Substitutions in an antibody Fv directed at MobC

The target is mobilization protein MobC, or possibly one domain of it. The site lies along helices, where aliphatic and aromatic side chains are interspersed with arginines and acidic residues.

Target sequence: MANRKRNVQLHFMVTENERGLIDEKMAQLGTKNMGAYLRKMAIDGYVIHLDLSDIRELVTLLRRTSNSLNQLTKRVHETGNIYGEDIEDLRESYSKLWETADEILSRLSAI

Starting antibody Fv: VH: QVQLQESGPGLVKPSQTLSLTCSFSGFSLSDIGYAVGWIRQPSGKGLEWLAHIKFTGKIKYNPSLKSRLTISKDTSKNQVSLKITSVTAADTAVYFCARGGGFRYYLDSWGQGTLVTVSS VL: DIQMTQSTSSLSASVGDRVTITCRASQSVLIFLNWYQQKPGKAVKLLIYWADILQSGVPSRFSGSGSGTDYTLTISSLQQEDFATYFCQQTFSSSSTFGQGTKLEIK

Folding the sequences together gives this model.
């Protein structure tokens, strides 16, 4: 007498391109069991929740702050202000922040 | 007043290298959050992004063309150059340079464009 | 590459009309969708960036909306000078792409 633990079916459609992507990921893991792979991804996978308003706020703030810093740098250069070294340190730190944020979004665009 | 202007050869023979220069004013590529990019438009067709170079010196190329593209900058001259090797008639287009502003580099100032024709 | 589709290649309207131009991405670009105006003999002009932010110096009759895959550019009251071709662009992926363009013709 068969005693089946899994007795609920799930059905969905994919495009040809989506099917190919799934097959590629399964091949990377060395599995041919579609059911096991999909259960693993759905149950043990991470759900990444992106709040578009947080993204909008971040990119807007990064742009606004860079504009202010560029304007401050121009004024310091034009006036010969003694804080030139401090401004360059701030610019270096902010440039890294900008590029780090951009790299995070670039990695998100690849998922 | 941000201004960009392209200069190029006008006419290039097939298999040669196309060289373009973007001269700009009103900003520097040392300014945080800017890039200069190249876009082309064949006659009667859409826009195709080619490459950009960031204020950090980091570069991105259109992957379908990247083996033929070289972008570089000269910050002291406010210039950015693009080279396209092994040109064919398919490279005939108007070439624009533009400043990428803000995060994810929307193109907030464009040059007028320069026509490059690839013909024997 | 993320394909950008402007389903309407040409659109006719009269001065004073409300005009809507659409752009669809083959996958989500979050909010990183920009709108440009191109007129013969003039430099290309940025209108809207990050889906709905109006570029400085652009008239307030222009607005953008959308997120994810579906985006629109709206001109609330069409003016004579708005005769142009309009392009959308995604800048979410490392390979930026443009829509094919929508030519706006004034009747």
């Amino acid at each position: 007498m068969a005693n089946r633990k899994r007795n609920v079916q799930l059905h969905f459609m994919v495009t040809e391109n989506e099917r190919g992507l799934i097959d590629e990921k399964m091949a990377q893991l060395g599995t041919k069991n579609m059911g096991a792979y999909l259960r693993k991804m759905a149950i043990d996978g991470y759900v990444i929740h992106l709040d578009l308003s947080d993204i909008r706020e971040l990119v807007t703030l990064l742009r606004r702050t860079s504009n202010s810093l560029n304007q401050l740098t121009k004024r310091v250069h034009e006036t010969g202000n003694i804080y030139g070294e401090d401004i360059e340190d701030l610019r270096e730190s902010y440039s890294k922040l900008w590029e780090t944020a951009d790299e995070i979004l670039s990695r998100l665009s690849a998922i | 007043q941000v201004q960009l202007q392209e200069s190029g050869p006008g006419l290039v023979k097939p298999s040669q290298t196309l060289s373009l220069t973007c001269s700009f004013s009103g900003f520097s590529l040392s300014d945080i959050g800017y890039a200069v990019g190249w876009i082309r438009q064949p006659s009667g067709k859409g826009l195709e992004w080619l490459a950009h170079i960031k204020f950090t010196g980091k570069i991105k190329y259109n992957p379908s063309l990247k083996s033929r593209l070289t972008i570089s900058k000269d910050t002291s001259k406010n210039q950015v150059s693009l080279k396209i090797t092994s040109v064919t008639a398919a490279d005939t287009a108007v070439y624009f340079c533009a400043r990428g502003g803000g995060f994810r580099y929307y193109l907030d100032s464009w040059g007028q464009g320069t026509l490059v024709t690839v013909s024997s | 590459d993320i394909q950008m589709t402007q389903s309407t290649s040409s659109l006719s309207a009269s001065v004073g009309d409300r005009v809507t131009i659409t752009c669809r991405a083959s996958q989500s670009v979050l909010i990183f969708l920009n709108w440009y105006q191109q007129k013969p003999g003039k430099a290309v002009k940025l209108l809207i960036y990050w889906a709905d932010i109006l570029q400085s110096g652009v008239p307030s009759r222009f607005s953008g909306s959308g997120s994810g895959t579906d985006y629109t550019l709206t001109i609330s009251s069409l003016q004579q000078e708005d005769f142009a071709t309009y392009f959308c662009q995604q800048t979410f992926s490392s390979s930026s792409t443009f829509g094919q363009g929508t030519k706006l013709e004034i009747k």

Residues are numbered sequentially along each chain, not by an antibody numbering scheme. Every structure here, and every gain, loss or lack of change in binding, is estimated by computation rather than measured.

1. The first variant combines heavy-chain Y34V in CDR-H1 with light-chain I31Q in CDR-L1. The tyrosine lies against target Arg63 and hydrogen-bonds to it, while the isoleucine touches target Leu52 and Arg56. Predicted binding is much weaker, and the starting design is retained. No reliable bound arrangement emerges. Valine cannot supply the tyrosine's hydrogen bond, and glutamine puts an amide beside a leucine, so either substitution could be responsible.

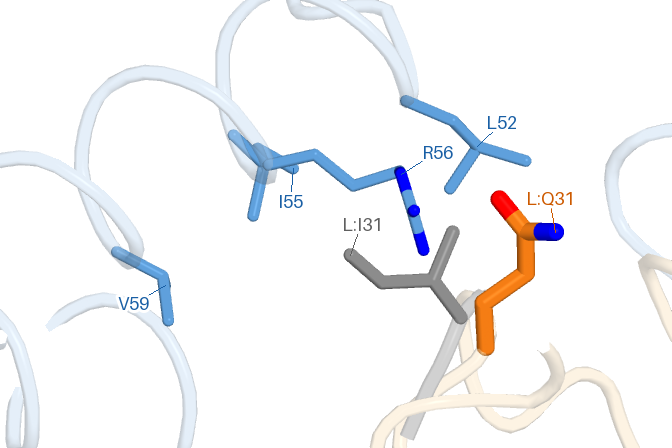
Light-chain I31Q near target Leu52, Ile55, Arg56 and Val59, with the old side chain gray, the new one orange and target residues blue. These views use one predicted model apiece and draw its polar contacts as dashes; the text counts only contacts that most of the models share.

2. Light-chain I31L exchanges the isoleucine beside target Leu52 and Arg56 for its isomer. The substitution is predicted to be neutral and is not kept. Leucine still touches Arg56 but not Leu52, and contacts elsewhere are both gained and lost. The branching of this hydrophobic side chain apparently matters little.

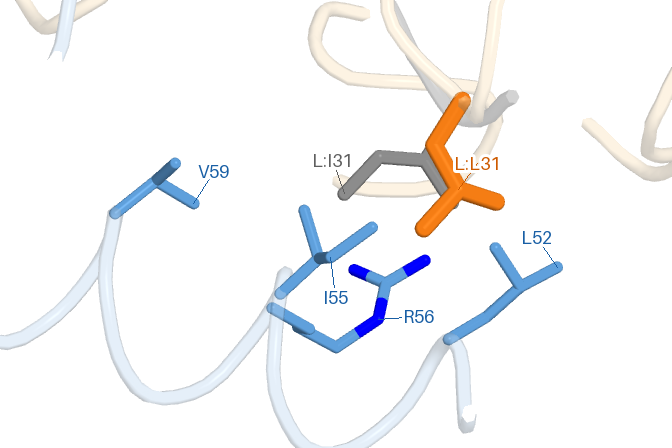
Light-chain I31L beside target Leu52, Ile55, Arg56 and Val59.

3. Heavy-chain R104E reverses a charge in CDR-H3. The arginine forms a salt bridge with target Asp102 and hydrogen-bonds to that residue's backbone and to target Ser106. The change is predicted to be strongly deleterious and is discarded. The complex cannot be modelled with confidence. A likely cause is that glutamate cannot donate these hydrogen bonds and would repel the aspartate.

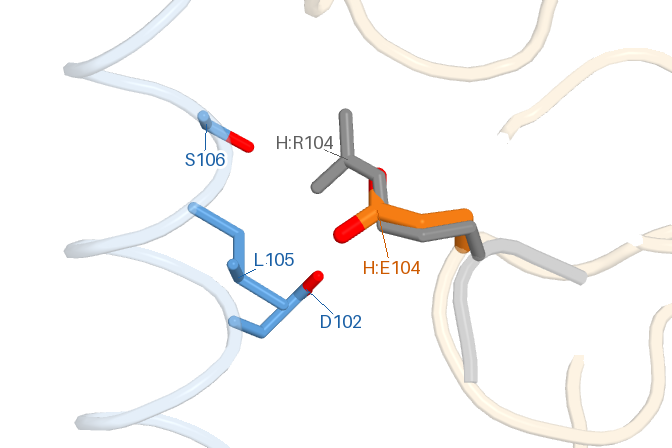
Heavy-chain R104E with target Asp102, Leu105 and Ser106.

4. Heavy-chain S30Y/F103R alters CDR-H1 and CDR-H3. The serine makes a backbone hydrogen bond with target Arg91, and the phenylalanine rests among target Val59, Leu62, Trp98, Ala101, Asp102 and Leu105. Predicted binding is far weaker, so the starting design stands. The variant has no well-defined placement on the target. Burying an arginine against this mostly nonpolar patch is probably costly, although the added bulk of the tyrosine may also contribute.

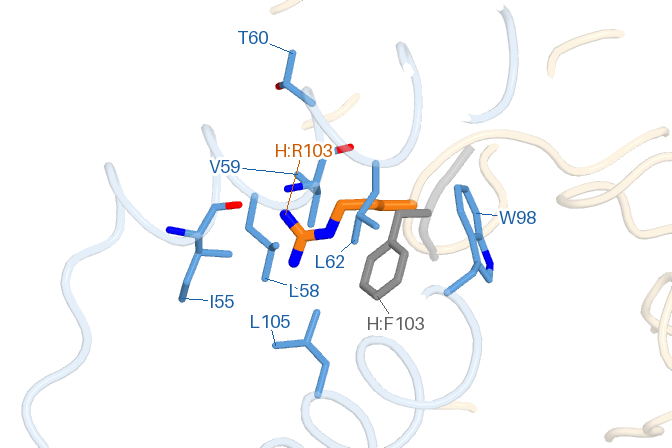
Heavy-chain F103R, superimposed on the earlier design's pose, near target Val59, Leu62, Trp98 and Leu105.

5. Heavy-chain I32F in CDR-H1 is paired with light-chain I31F. The heavy-chain isoleucine contacts target Ser66, Leu69, Arg91 and Tyr94 and has a backbone hydrogen bond with Asn70; the light-chain isoleucine touches target Leu52 and Arg56. Predicted binding is much stronger, and this variant becomes the best design so far. Heavy-chain Phe32 preserves the old contacts and also lies against target Asn70, while light-chain Phe31 meets target Ile55, Arg56 and Val59. Heavy-chain Thr56 gains contact with target Ser95 and Trp98. A larger ring may cover the helical surface more fully, but this pair alone does not show which substitution matters.

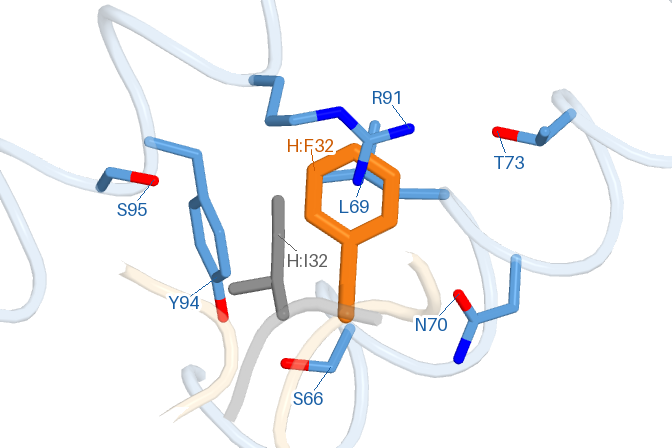
Heavy-chain I32F among target Ser66, Leu69, Asn70, Arg91 and Tyr94.

6. With both new phenylalanines in place, light-chain F92G replaces a CDR-L3 ring that rests on target Leu108 and Ser109. The substitution is predicted to be highly deleterious and is dropped. Glycine makes a backbone hydrogen bond with target Ser109, but the packing disappears, as does the hydrogen bond from light-chain Gln27 to that serine's backbone. The new polar contact seems a poor exchange for covering a leucine.

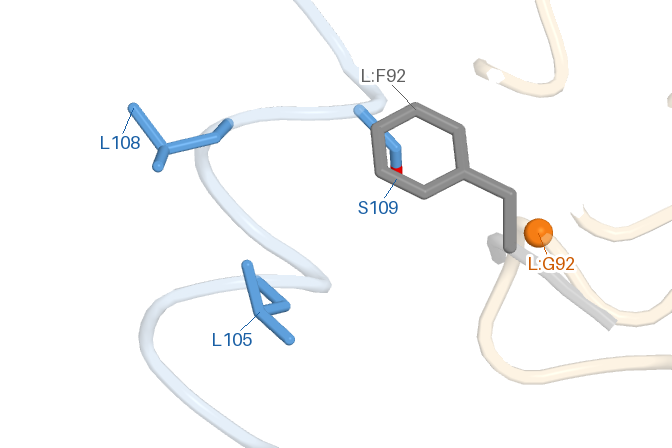
Light-chain F92G near target Leu105, Leu108 and Ser109.

7. Heavy-chain F103P replaces the CDR-H3 ring that contacts target Val59, Leu62, Trp98, Ala101, Asp102 and Leu105. Predicted binding is stronger, making this the best design so far. Proline touches only Val59, Leu62 and Trp98 of that group. Target Arg63 gains a backbone hydrogen bond with heavy-chain Gly33 and loses its hydrogen bond to light-chain Tyr49. An aliphatic residue smaller than phenylalanine may fit more comfortably here while still covering the hydrophobic patch.

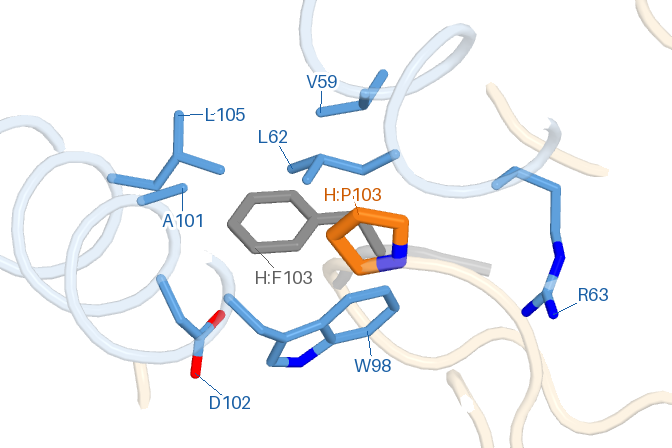
Heavy-chain F103P with target Val59, Leu62, Arg63, Trp98 and Leu105.

8. Light-chain S94Y enlarges a CDR-L3 serine that only grazes target Ser106 and Ser109. Predicted binding is essentially unchanged, and serine stays. Tyrosine merely brushes Ser106, which suggests that this position is too peripheral for the ring to bury much surface.

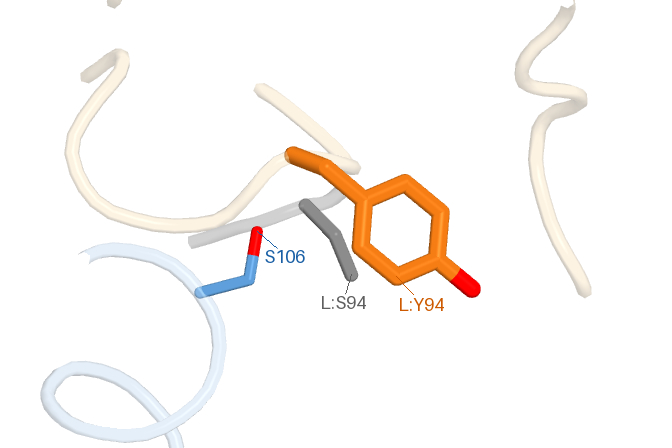
Light-chain S94Y beside target Ser106.

9. Light-chain I53E places an acid in CDR-L2, where the isoleucine has marginal contact with target Arg56. The effect is predicted to be neutral, and the substitution is not carried forward. Glutamate forms a salt bridge with Arg56, while target Arg63 switches its hydrogen bond from heavy-chain Gly33 back to light-chain Tyr49. An exposed salt bridge often does little more than repay the cost of displacing water, which may be the case here.

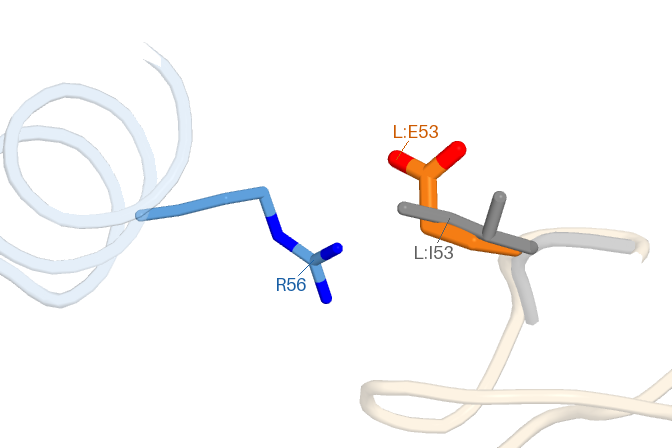
Light-chain I53E beside target Arg56.

10. Light-chain F31T/F32N changes adjacent CDR-L1 residues. The first ring contacts target Ile55, Arg56 and Val59, and the second contacts target Ile55, Val59 and Leu105. The variant has much weaker predicted binding and is set aside. No dependable model of the complex results. Small polar side chains probably leave this aliphatic surface poorly covered, though the share due to each substitution is unknown.

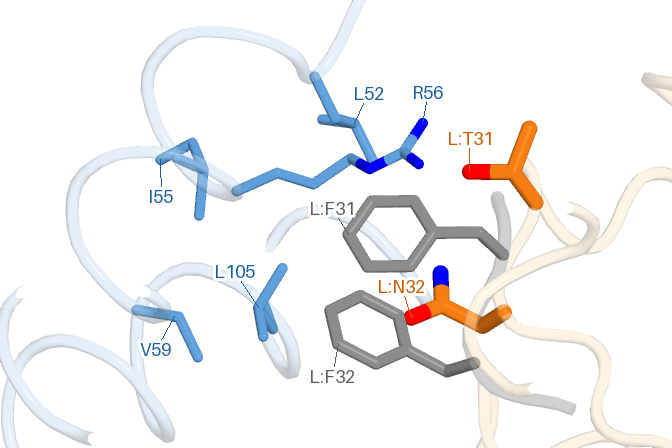
Light-chain F31T/F32N near target Ile55, Arg56, Val59 and Leu105.

11. Heavy-chain F32Y adds a hydroxyl to the ring lying among target Ser66, Leu69, Asn70, Arg91 and Tyr94. The phenylalanine also has backbone hydrogen bonds with target Arg63 and Asn70. Predicted binding is far weaker, so phenylalanine remains. Tyrosine keeps all these interactions and adds a hydrogen bond to the backbone of target Arg91, so the contacts do not explain the loss. One possibility is that dehydrating and accommodating the hydroxyl costs more than the bond returns.

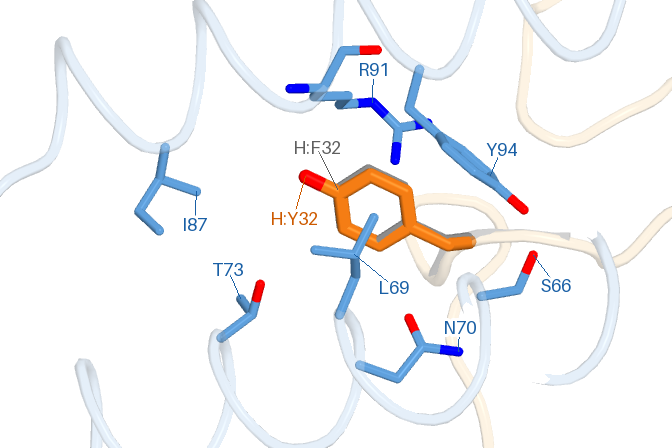
Heavy-chain F32Y among target Ser66, Leu69, Asn70, Arg91 and Tyr94.

12. Heavy-chain P103I replaces the proline that sits against target Val59, Leu62 and Trp98. This substitution is predicted to be neutral, and proline is retained. Isoleucine holds those contacts and also reaches target Ala101, Asp102 and Leu105, as the original phenylalanine does. The advantage over phenylalanine therefore seems to come from a compact aliphatic shape, rather than from proline's rigidity or from avoiding those target residues.

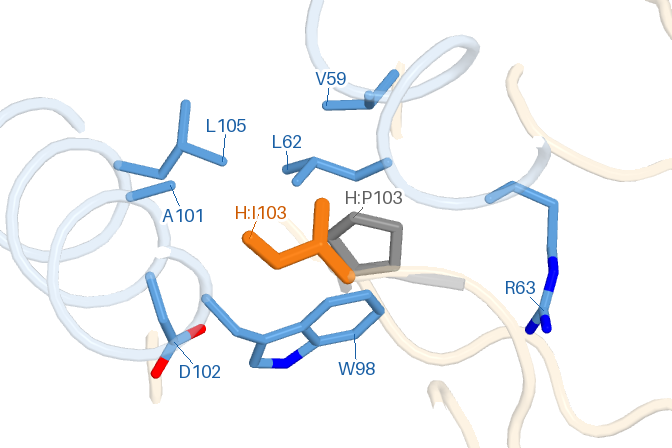
Heavy-chain P103I with target Val59, Leu62, Trp98, Ala101, Asp102 and Leu105.

13. Heavy-chain G33L/F55M alters CDR-H1 and CDR-H2. The glycine has a backbone hydrogen bond with target Arg63, and the phenylalanine lies against target Tyr94 and Trp98. The pair is predicted to be strongly deleterious, and neither substitution is kept. Leucine touches target Ser66 and Trp98 but lacks the hydrogen bond, while methionine only skims target Ser95. Neighbouring heavy-chain Phe32 and Tyr105 also lose interactions. Crowding by leucine, loss of aromatic packing, or both could account for the result.

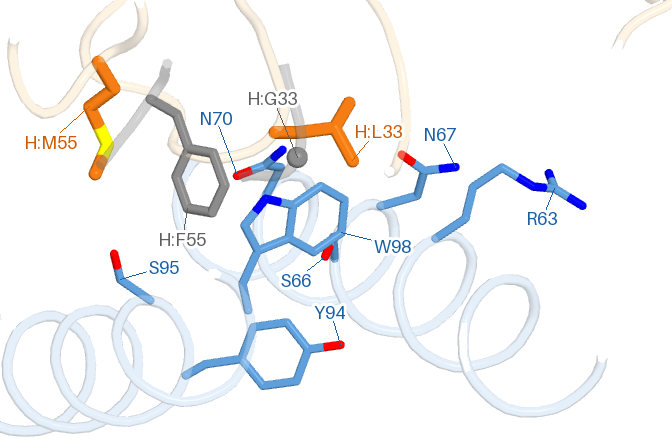
Heavy-chain G33L/F55M near target Arg63, Ser66, Tyr94, Ser95 and Trp98.

14. Light-chain F31I restores the starting residue in place of the ring that contacts target Ile55, Arg56 and Val59. Predicted binding is about the same, and phenylalanine stays. Isoleucine touches only Arg56, while light-chain Trp50 gains contact with target Thr60. Since the ring is dispensable here, heavy-chain I32F probably supplies most of the gain in variant 5, although the present comparison also includes heavy-chain Pro103.

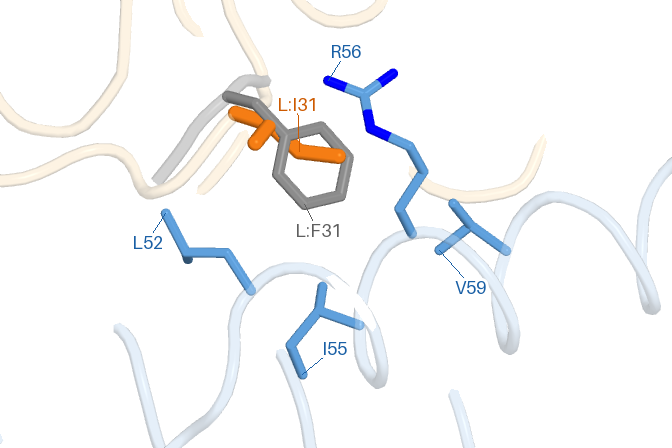
Light-chain F31I beside target Leu52, Ile55, Arg56 and Val59.

15. Light-chain F31M exchanges the same ring, against target Ile55, Arg56 and Val59, for a flexible thioether. The change is predicted to be neutral and is not adopted. Methionine scarcely reaches Arg56, and light-chain Leu30 loses contact with target Ile55. Close packing at light-chain position 31 appears to contribute little.

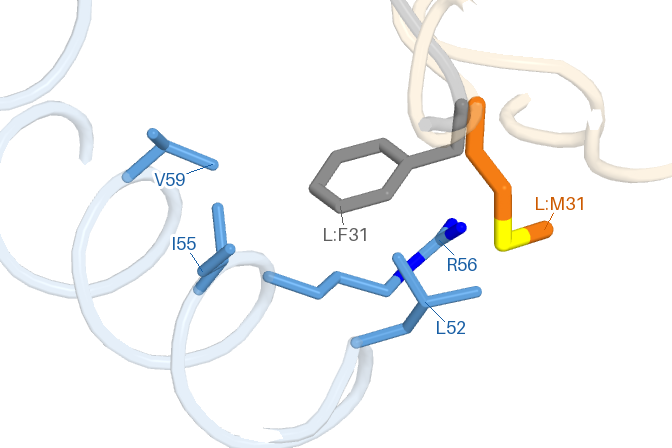
Light-chain F31M with target Leu52, Ile55, Arg56 and Val59.

16. Heavy-chain F55V puts a small branched residue in place of the CDR-H2 ring that meets target Tyr94 and Trp98. Predicted binding is much weaker, and the best design so far is unchanged. Valine makes no consistent contact with the target, and heavy-chain Thr56 loses its contact with target Ser95 and its hydrogen bond to Glu99. A new salt bridge from heavy-chain Lys58 to target Glu99 does not compensate. Like methionine in variant 13, valine fails to engage the target's rings, suggesting that a broad aromatic face is needed.

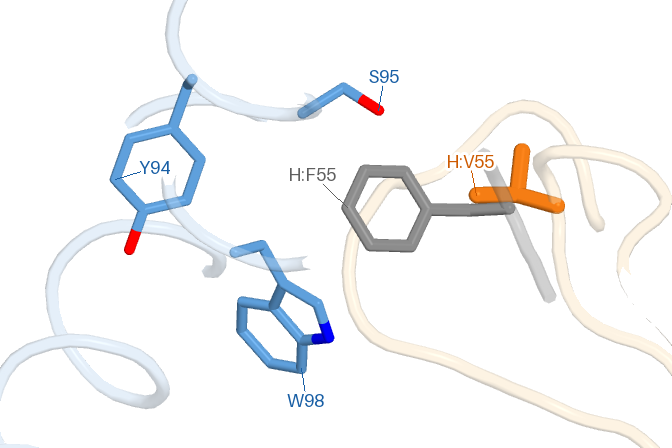
Heavy-chain F55V near target Tyr94, Ser95 and Trp98.

The best design overall is variant 7, which carries heavy-chain I32F/F103P and light-chain I31F. Its interface is modelled with confidence, and its predicted binding is much stronger than that of the starting design.

Final sequence: VH: QVQLQESGPGLVKPSQTLSLTCSFSGFSLSDFGYAVGWIRQPSGKGLEWLAHIKFTGKIKYNPSLKSRLTISKDTSKNQVSLKITSVTAADTAVYFCARGGGPRYYLDSWGQGTLVTVSS VL: DIQMTQSTSSLSASVGDRVTITCRASQSVLFFLNWYQQKPGKAVKLLIYWADILQSGVPSRFSGSGSGTDYTLTISSLQQEDFATYFCQQTFSSSSTFGQGTKLEIK

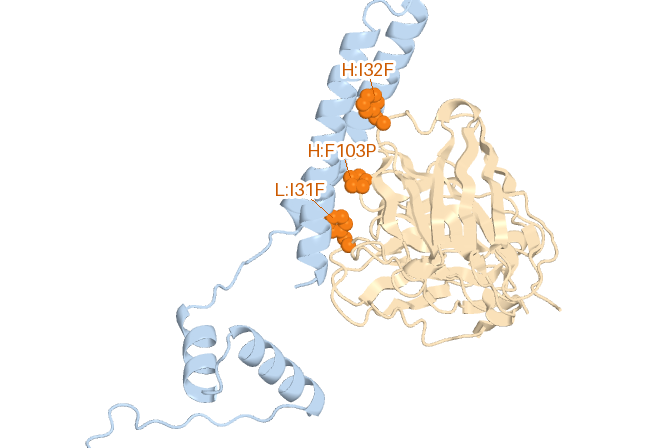
The final complex, with the target pale blue, the binder pale orange and the side chains that differ from the start as orange spheres.

Against MobC, the predictions favor nonpolar side chains shaped to each patch of the helices. In the heavy chain, they favor phenylalanine at position 32, against target Leu69 and Tyr94, and at position 55, against target Tyr94 and Trp98. Heavy-chain position 103 suits a compact aliphatic residue, proline or isoleucine, over target Val59, Leu62 and Trp98. Beside it, heavy-chain Arg104 supplies positive charge and hydrogen-bond donors for target Asp102 and Ser106.

In the light chain, the predictions favor keeping Phe92 against target Leu108 and a hydrophobic pair at positions 31 and 32 near target Ile55 and Val59. Light-chain position 31 accepts isoleucine, leucine, methionine or phenylalanine, while a salt bridge from position 53 or a ring at position 94 brings no predicted gain.

The single changes to avoid are a hydroxyl on heavy-chain Phe32, an acid at heavy-chain position 104, and removal of the ring from heavy-chain Phe55 or light-chain Phe92. Paired substitutions also argue, less decisively, against charge at heavy-chain position 103, polar residues at light-chain positions 31 and 32, and replacement of heavy-chain Gly33 or Tyr34.